Tuning a nanobody against a DeoR-like protein

The target is a DeoR-like protein with a helix-turn-helix domain, from Bacteroidota: MLKGERQALILSKLQEDKKVLSSDLSMQLNVSEDTIRRDLKELASEGKLLKVHGGAIITSQNLYAYKENEIYDHDKKL

The starting nanobody, numbered sequentially rather than by an antibody scheme: QVQLVETGGGLVQPGGSLRLSCTASGFNLSTKIRTWYRQAPGKQRELVAVIYPSGDTTNYTDSVRGRFTISRDNTKNMVYLQMNSLKPEDTAVYYCNVFLDRSWGQGTQVTVSS

Computed backbone of the complex, before any changes:
């Protein structure tokens, strides 16, 4: 799987679930956790996600829109 | 609870073709990213193919790119894997799943041998 395809898949799943775990991504995508960490670092530097301990969450802008639409306090995880 | 059943496996000669099917019951999966994995004896389960909800975007592991085609039929809640130009190294149990789901079905055996 190409790096760009892997990163697009990470972002697509993040939009669906609002959070992803590095261990799940590493296992399911058949790459090291170091590879996942580099991917998450690159995507965070581009403003496309927020890194957290053990994974990533949607950006604060997306989290804000999610919170307003879902009547769910997702920001407790920030 | 989603139940996914893989079918269409079998024994084929190198260069042959198979079409795998993934049937699903219990839930509509049209909005989900759908996947195929495989596991050869003594190896880690590996991702083979991915299809996005629209069906227009697909991804493949490098070893199958150009030989395998994933497709979906959301009206039947089905996912398929067309496998062409099969090689002995494609021998494995094949599983379908929803991406990042941690539960697995029984799979379907694909054996490529002369």
């Amino acid at each position: 799987m190409l790096k760009g395809e892997r990163q697009a898949l990470i972002l697509s799943k993040l939009q669906e679930d609002k959070k992803v775990l590095s261990s799940d991504l590493s296992m399911q995508l058949n790459v090291s956790e170091d590879t996942i960490r580099r991917d998450l670092k690159e995507l965070a530097s581009e403003g496309k996600l927020l890194k957290v301990h053990g994974g990533a969450i949607i950006t604060s802008q997306n989290l804000y829109a999610y919170k307003e639409n879902e009547i769910y306090d997702h920001d407790k995880k920030l | 609870q989603v139940q996914l059943v893989e079918t269409g496996g079998g024994l084929v000669q190198p260069g042959g073709s198979l079409r795998l099917s993934c049937t699903a019951s219990g839930f509509n999966l049209s909005t989900k990213i759908r996947t195929w994995y495989r596991q050869a004896p003594g190896k880690q389960r590996e991702l083979v193919a991915v299809i996005y909800p629209s069906g227009d975007t697909t991804n493949y592991t490098d070893s199958v790119r150009g030989r395998f085609t994933i497709s979906r039929d959301n009206t039947k809640n089905m996912v398929y894997l067309q496998m062409n130009s099969l090689k002995p190294e494609d021998t494995a149990v094949y599983y379908c799943n929803v991406f990042l789901d941690r539960s697995w079905g029984q799979g379907t055996q694909v054996t490529v041998s002369s």

All structures and outcomes here are computed, and none has been measured in an experiment.

The first mutant has phenylalanine in place of Tyr52 in the binder's CDR2 loop, with glutamine in place of Phe99 and tyrosine in place of Arg102 in CDR3. It is predicted to bind far worse than the starting design, our baseline. In that design, Tyr52 hydrogen-bonds to the backbone of target Leu9, Phe99 rests against target Leu9, Lys13 and Leu29, and Arg102 forms a salt bridge with target Asp24. The swaps remove a hydroxyl, an aromatic ring and a charge together, and with no reliable modelled complex, the blame cannot be divided.

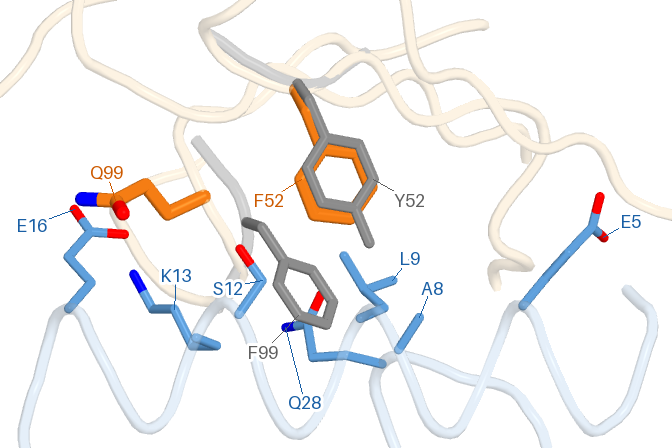
Glutamine in place of Phe99 and phenylalanine in place of Tyr52, overlaid on the baseline pose near target Leu9 and Lys13, with old side chains gray, new ones orange and target residues blue. These views use one predicted model apiece and draw its polar contacts as dashes; only those that persist from model to model count as bonds in the text.

Valine in place of Leu100, in CDR3, seems to hurt predicted binding badly. The leucine lies against target Lys13, Leu25 and Gln28, while the mutant finds no convincing placement. Valine is also hydrophobic but has one carbon fewer, so it may be too short to span these residues.

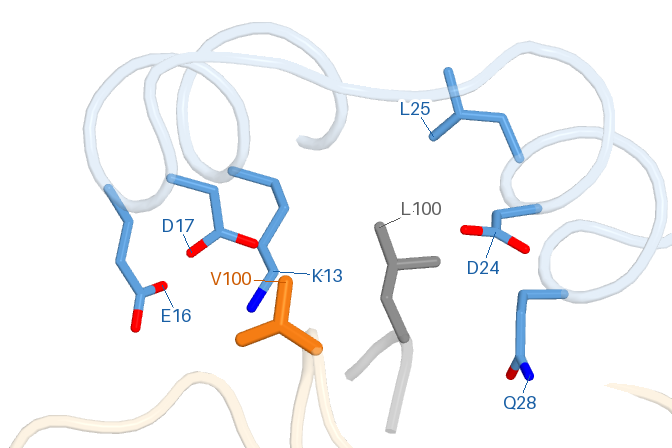
Valine in place of Leu100, overlaid on the baseline pose near target Lys13, Leu25 and Gln28.

For arginine in place of Val50, in CDR2, the forecast is a large impairment. Val50 touches Leu9 on a target helix, and the mutant yields no dependable complex. A long, charged side chain is plausibly a poor partner for leucine, which offers nothing to replace the water that arginine would shed.

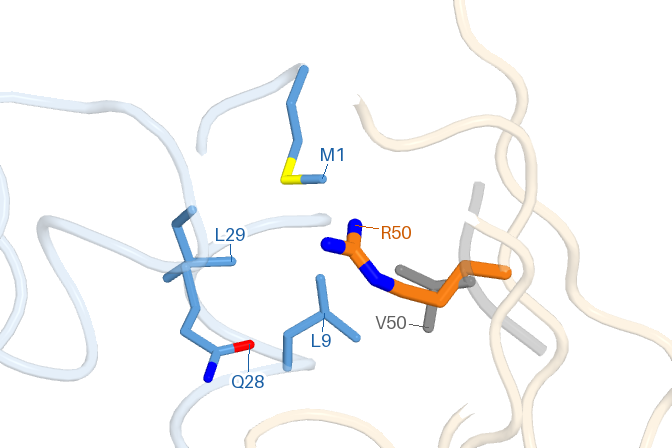
Arginine in place of Val50, with target Met1, Leu9, Gln28 and Leu29.

The mutant with methionine in place of Tyr52, leucine in place of Phe99 and isoleucine in place of Arg102 is expected to bind far worse. It gives up both rings that meet target Leu9, along with the charge that pairs with target Asp24, and its position on the target is uncertain. All the replacements are hydrophobic, so greasiness alone appears insufficient.

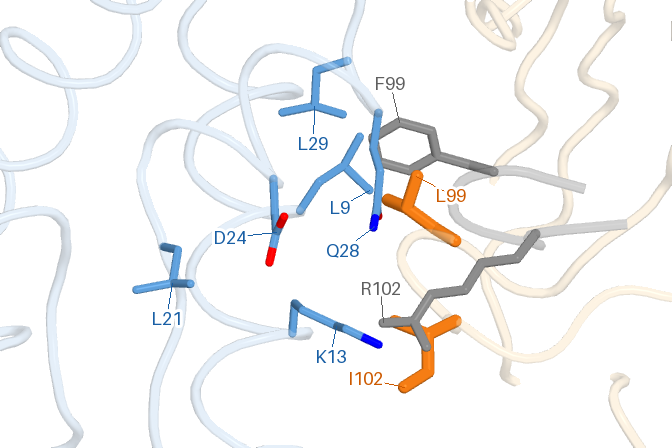
Leucine in place of Phe99 and isoleucine in place of Arg102, with target Leu9, Lys13, Asp24 and Leu29.

Putting tyrosine in place of Ile33 in CDR1, alanine in place of Val50 and phenylalanine in place of Tyr52 looks very damaging to predicted binding. All three original residues contact target Leu9. Enlarging one, shrinking another and removing the third's hydroxyl could spoil their shared fit, though no trustworthy structure emerges to show how.

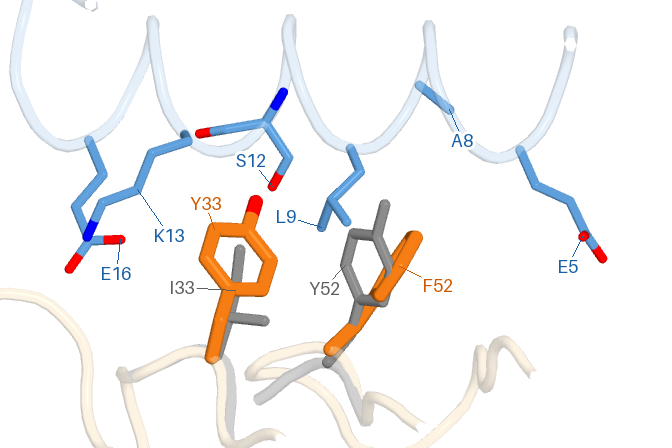
Phenylalanine in place of Tyr52 and tyrosine in place of Ile33, overlaid on the baseline pose near target Leu9, Ser12 and Lys13.

Methionine in place of Leu100 is a predicted improvement. It keeps the contacts with target Lys13, Leu25 and Gln28 and also reaches Asp24, while the binder's framework residue Leu47 picks up target Met1. A longer, more flexible side chain probably settles better along this helical surface, where even polar residues offer carbon stretches to lean on. This mutant becomes the baseline.

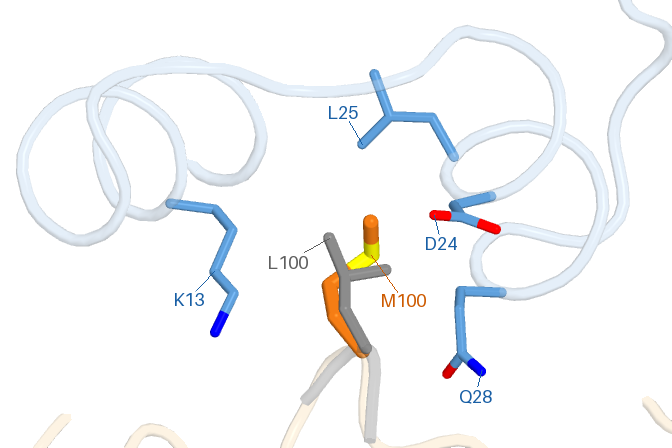
Methionine in place of Leu100, with target Lys13, Asp24, Leu25 and Gln28.

With leucine in place of Lys32 in CDR1, plus phenylalanine in place of Val50 and glycine in place of Asn59 in CDR2, the nanobody is predicted to bind far worse. In the baseline, Lys32 forms a salt bridge with target Glu16, Val50 meets target Leu9, and Asn59 hydrogen-bonds to target Glu5. The mutant removes those polar side chains while adding bulk at position 50. It cannot be placed with confidence, and no single swap can be held responsible.

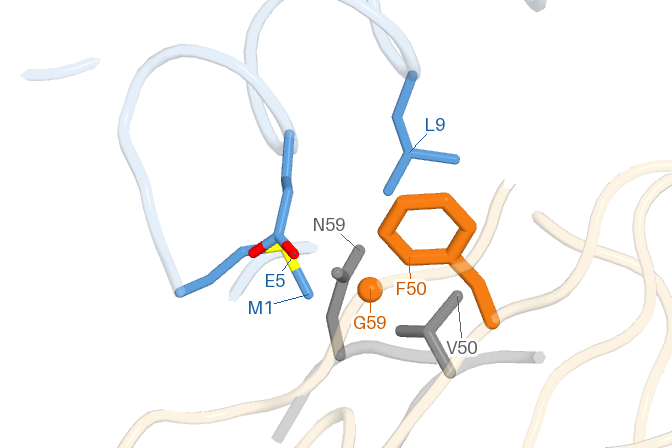
Phenylalanine in place of Val50 and glycine in place of Asn59, with target Met1, Glu5 and Leu9.

Combining serine in place of Thr31 in CDR1, leucine in place of Tyr52 and glycine in place of Asn59 seems to help predicted binding. Tyr52 contacts only target Leu9 in the current baseline, whereas Leu52 fits against Ala8, Leu9 and Ser12. Gly59 loses the side-chain hydrogen bond to target Glu5, but the backbone of neighboring Tyr60 gains one. Position 31 makes no lasting contact either way.

Elsewhere, the binder's Ile33 extends onto target Ser12 and Lys13, and Arg102 loses its salt bridge to target Asp24. The smaller side chains may let the nanobody sit closer to the helix, although their separate contributions are unknown. All three swaps join the baseline.

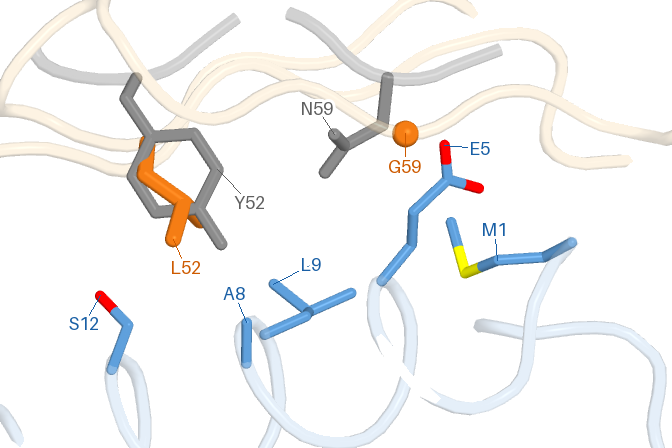
Leucine in place of Tyr52 and glycine in place of Asn59, with target Glu5, Ala8, Leu9 and Ser12.

Arginine in place of Lys32, tyrosine in place of Thr58 in CDR2 and tyrosine in place of Phe99 add up to a large computed impairment. In the baseline, Lys32 pairs with target Glu16, Thr58 grazes target Glu5, and Phe99 nestles among target Leu9, Lys13, Leu25, Gln28 and Leu29. A hydroxyl could be unwelcome in that leucine-rich setting, but the other swaps may matter too, and there is no credible complex to inspect.

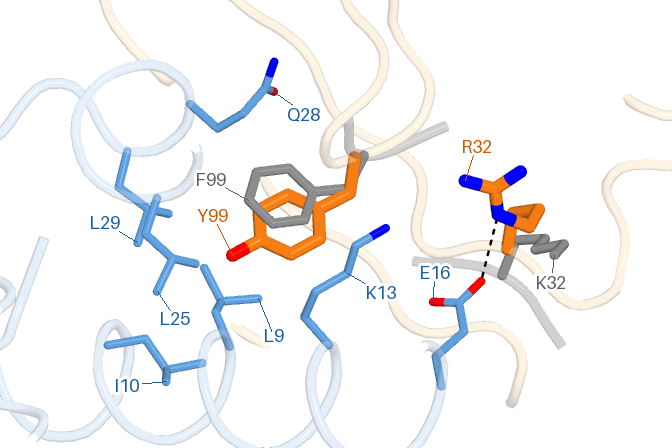
Tyrosine in place of Phe99 and arginine in place of Lys32, with target Leu9, Lys13, Glu16, Leu25 and Leu29.

The CDR2 mutant with alanine in place of Val50, phenylalanine in place of Leu52 and alanine in place of Pro53 is expected to bind far worse. Positions 50 and 52 keep their target partners, and position 53 loses only a glancing touch on target Ser12. The binder's Phe99 comes off target Leu25, while Arg102 regains its salt bridge to target Asp24. Looser hydrophobic packing is possible, but these modest shifts do not explain so large a drop.

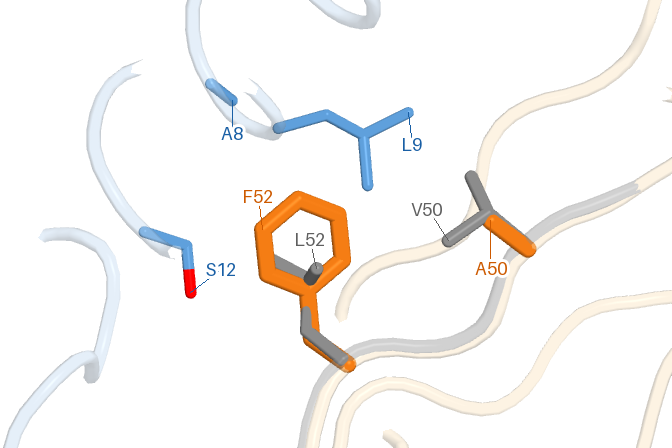
Phenylalanine in place of Leu52 and alanine in place of Val50, with the baseline overlaid on the new pose near target Ala8, Leu9 and Ser12.

Tryptophan in place of Pro53 appears to hurt predicted binding. Where proline only skims target Ser12, the big ring presses against Ser12 and Glu16. The binder's Ile33 also reaches that glutamate, but Lys32 loses its salt bridge to it. The extra contact may not repay the loss of a charged partner, or of proline's hold on the loop's shape.

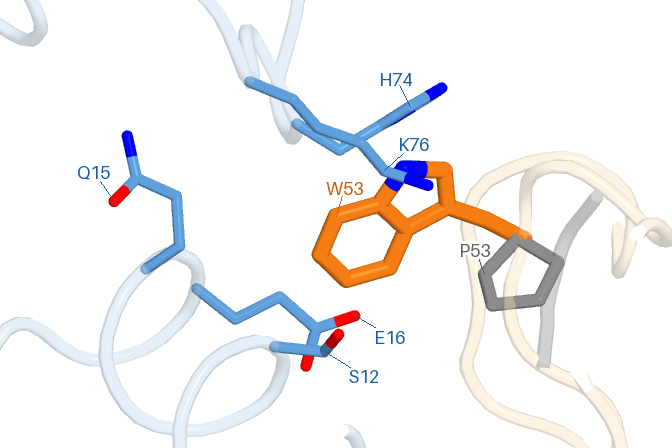
Tryptophan in place of Pro53, with target Ser12, Gln15 and Glu16.

For leucine in place of Pro53, serine in place of Thr58 and alanine in place of Gly59, the prediction is a severe setback. Leu53 finds no stable partner, and Ser58 stays at the fringe of target Glu5. Ala59 makes firmer contact with target Met1 and Glu5, and Leu47 gains target Leu29, yet the Tyr60 backbone loses its hydrogen bond to Glu5. The added methyl group might obstruct that bond, though losing the proline could also reshape the loop.

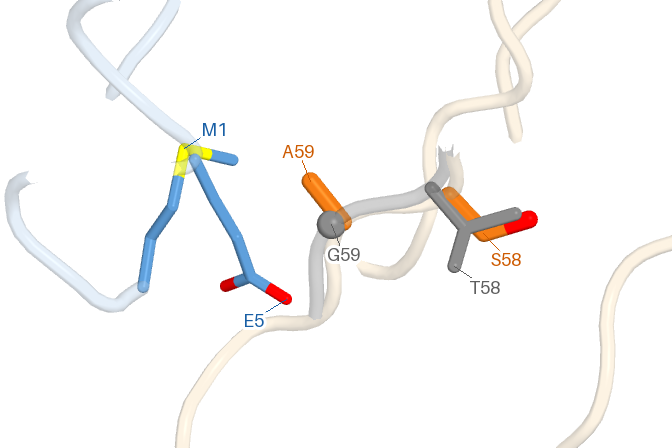
Alanine in place of Gly59 and serine in place of Thr58, with target Met1 and Glu5.

The mutant with phenylalanine in place of Val50 is predicted to bind better. Valine reaches only target Leu9, whereas the ring covers Met1, Glu5 and Leu9, probably filling spare room. The same swap was part of a poorly rated mutant earlier, alongside Leu32 and with Tyr52 still present, which shows how little a combination can say about one of its members. Phe50 is carried into the baseline.

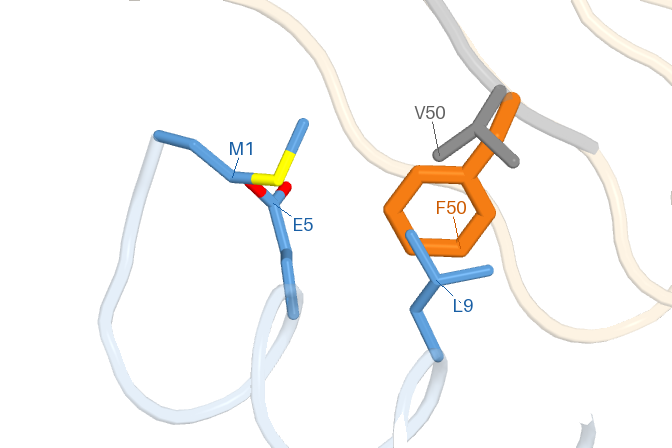
Phenylalanine in place of Val50, with target Met1, Glu5 and Leu9.

Leucine in place of Phe50 seems to weaken predicted binding sharply. It still meets target Met1 and Leu9 but no longer Glu5. In the binder's framework, Leu47 trades target Met1 for Leu29, and the Arg45 backbone loses a hydrogen bond to target Asn30. The broad, flat ring may therefore help seat the neighboring framework as well as making its own contacts.

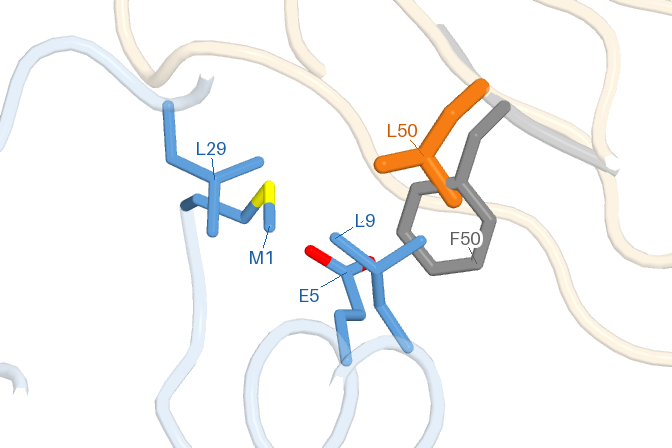
Leucine in place of Phe50, with target Met1, Glu5, Leu9 and Leu29.

Arginine in place of Asp56, in CDR2, is a predicted wash. Neither side chain has a consistent contact with the target, which probably explains why even reversing the charge matters so little. The baseline keeps Asp56.

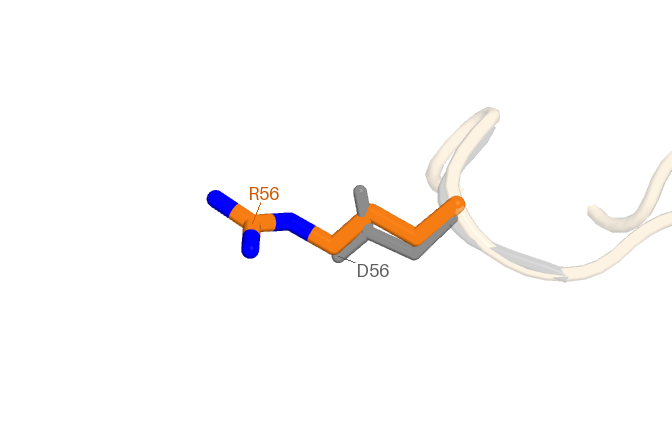
Arginine in place of Asp56, with the baseline overlaid on the new pose and no target residue near enough to draw.

With leucine in place of Ile33, the nanobody is expected to bind worse. Isoleucine lies across target Leu9, Ser12 and Lys13, while leucine keeps only Leu9 and adds a hydrogen bond from its backbone to target Glu16. The binder also loses the Lys32 salt bridge and the backbone bonds from Arg45 and Leu47 to target Asn30. Since the two side chains are isomers, the difference likely comes from shape.

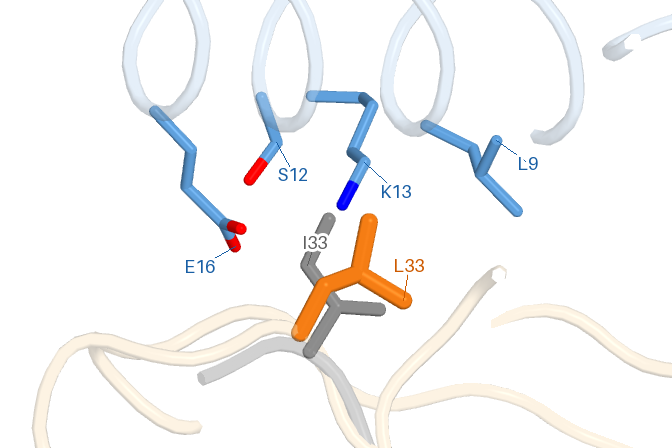
Leucine in place of Ile33, with target Leu9, Ser12, Lys13 and Glu16.

Glutamate in place of Leu52 looks harmful to predicted binding. Leucine touches target Leu9 and Ser12 in this baseline, and glutamate retains only Ser12. A carboxylate prefers water or polar partners, so it presumably makes a poor cover for the target's leucine.

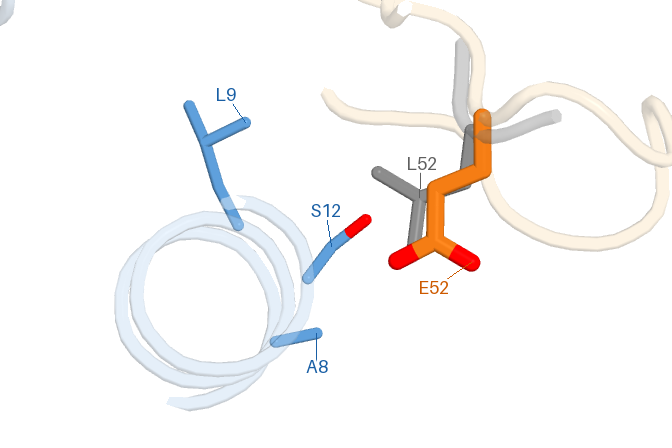
Glutamate in place of Leu52, with target Ala8, Leu9 and Ser12.

Leucine in place of Lys32, with isoleucine in place of Met100 and serine in place of Asp101 in CDR3, comes out about even in the predictions. Leu32 leans on target Glu16 without a salt bridge, and Ile33 gains both packing and a backbone hydrogen bond there. Ile100 holds target Lys13, Asp24 and Gln28 but loses Leu25, while position 101 remains without a steady partner. Hydrogen bonds from the binder's Tyr37 to the backbone of target Gln28 and from Leu47 to target Asn30 disappear. Gains and losses may roughly cancel, and the swaps are not kept.

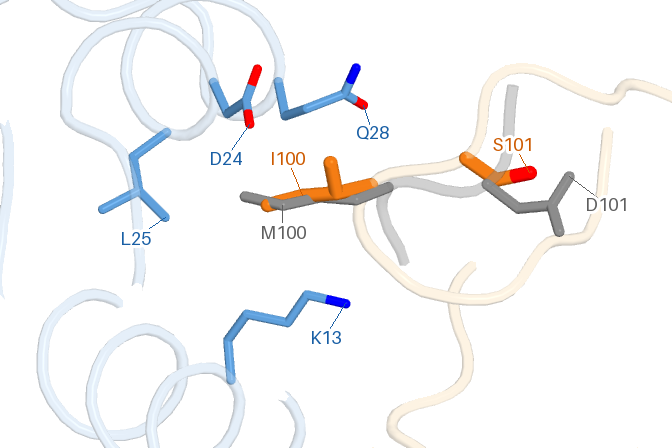
Isoleucine in place of Met100 and serine in place of Asp101, with target Lys13, Asp24, Leu25 and Gln28.

The best design overall carries Ser31, Phe50, Leu52, Gly59 and Met100. Its interface is modelled with confidence, and it is predicted to bind far better than the starting nanobody.

Its sequence: QVQLVETGGGLVQPGGSLRLSCTASGFNLSSKIRTWYRQAPGKQRELVAFILPSGDTTGYTDSVRGRFTISRDNTKNMVYLQMNSLKPEDTAVYYCNVFMDRSWGQGTQVTVSS

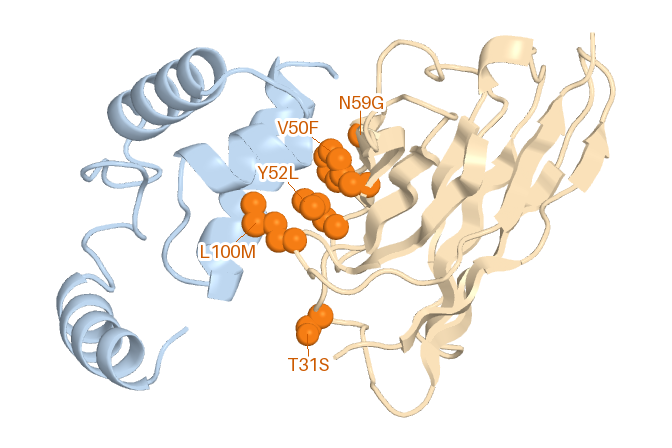
The whole final complex, with the target pale blue, the binder pale orange and side chains that differ from the start as orange spheres.

For this target, the predictions favor a closely fitted hydrophobic surface around its Leu9, supplied by the binder's Ile33, Phe50, Leu52 and Phe99. Single swaps support isoleucine over leucine at 33, phenylalanine over valine or leucine at 50, and leucine over glutamate at 52. Every mutant that replaces Phe99 fares badly, though always with other swaps present. At position 100, methionine does well across target Lys13, Asp24, Leu25 and Gln28, and isoleucine is tolerated in one combination.

Polar contacts surround this core in the favored model. The binder's Lys32 and Arg65 form salt bridges with target Glu16 and Glu5, Tyr37 hydrogen-bonds to target Gln28, and Asp62 to the backbone of target Met1. The backbones of Arg45 and Leu47 hold target Asn30, and that of Tyr60 reaches target Glu5, perhaps helped by the small Gly59 beside it.

The predictions argue against arginine at 50 or glutamate at 52, both of which bring charge near target Leu9, against shortening position 100 to valine, and against replacing Pro53, most clearly with tryptophan. They tend to favor added contact when it leaves the surrounding hydrogen bonds and packing intact.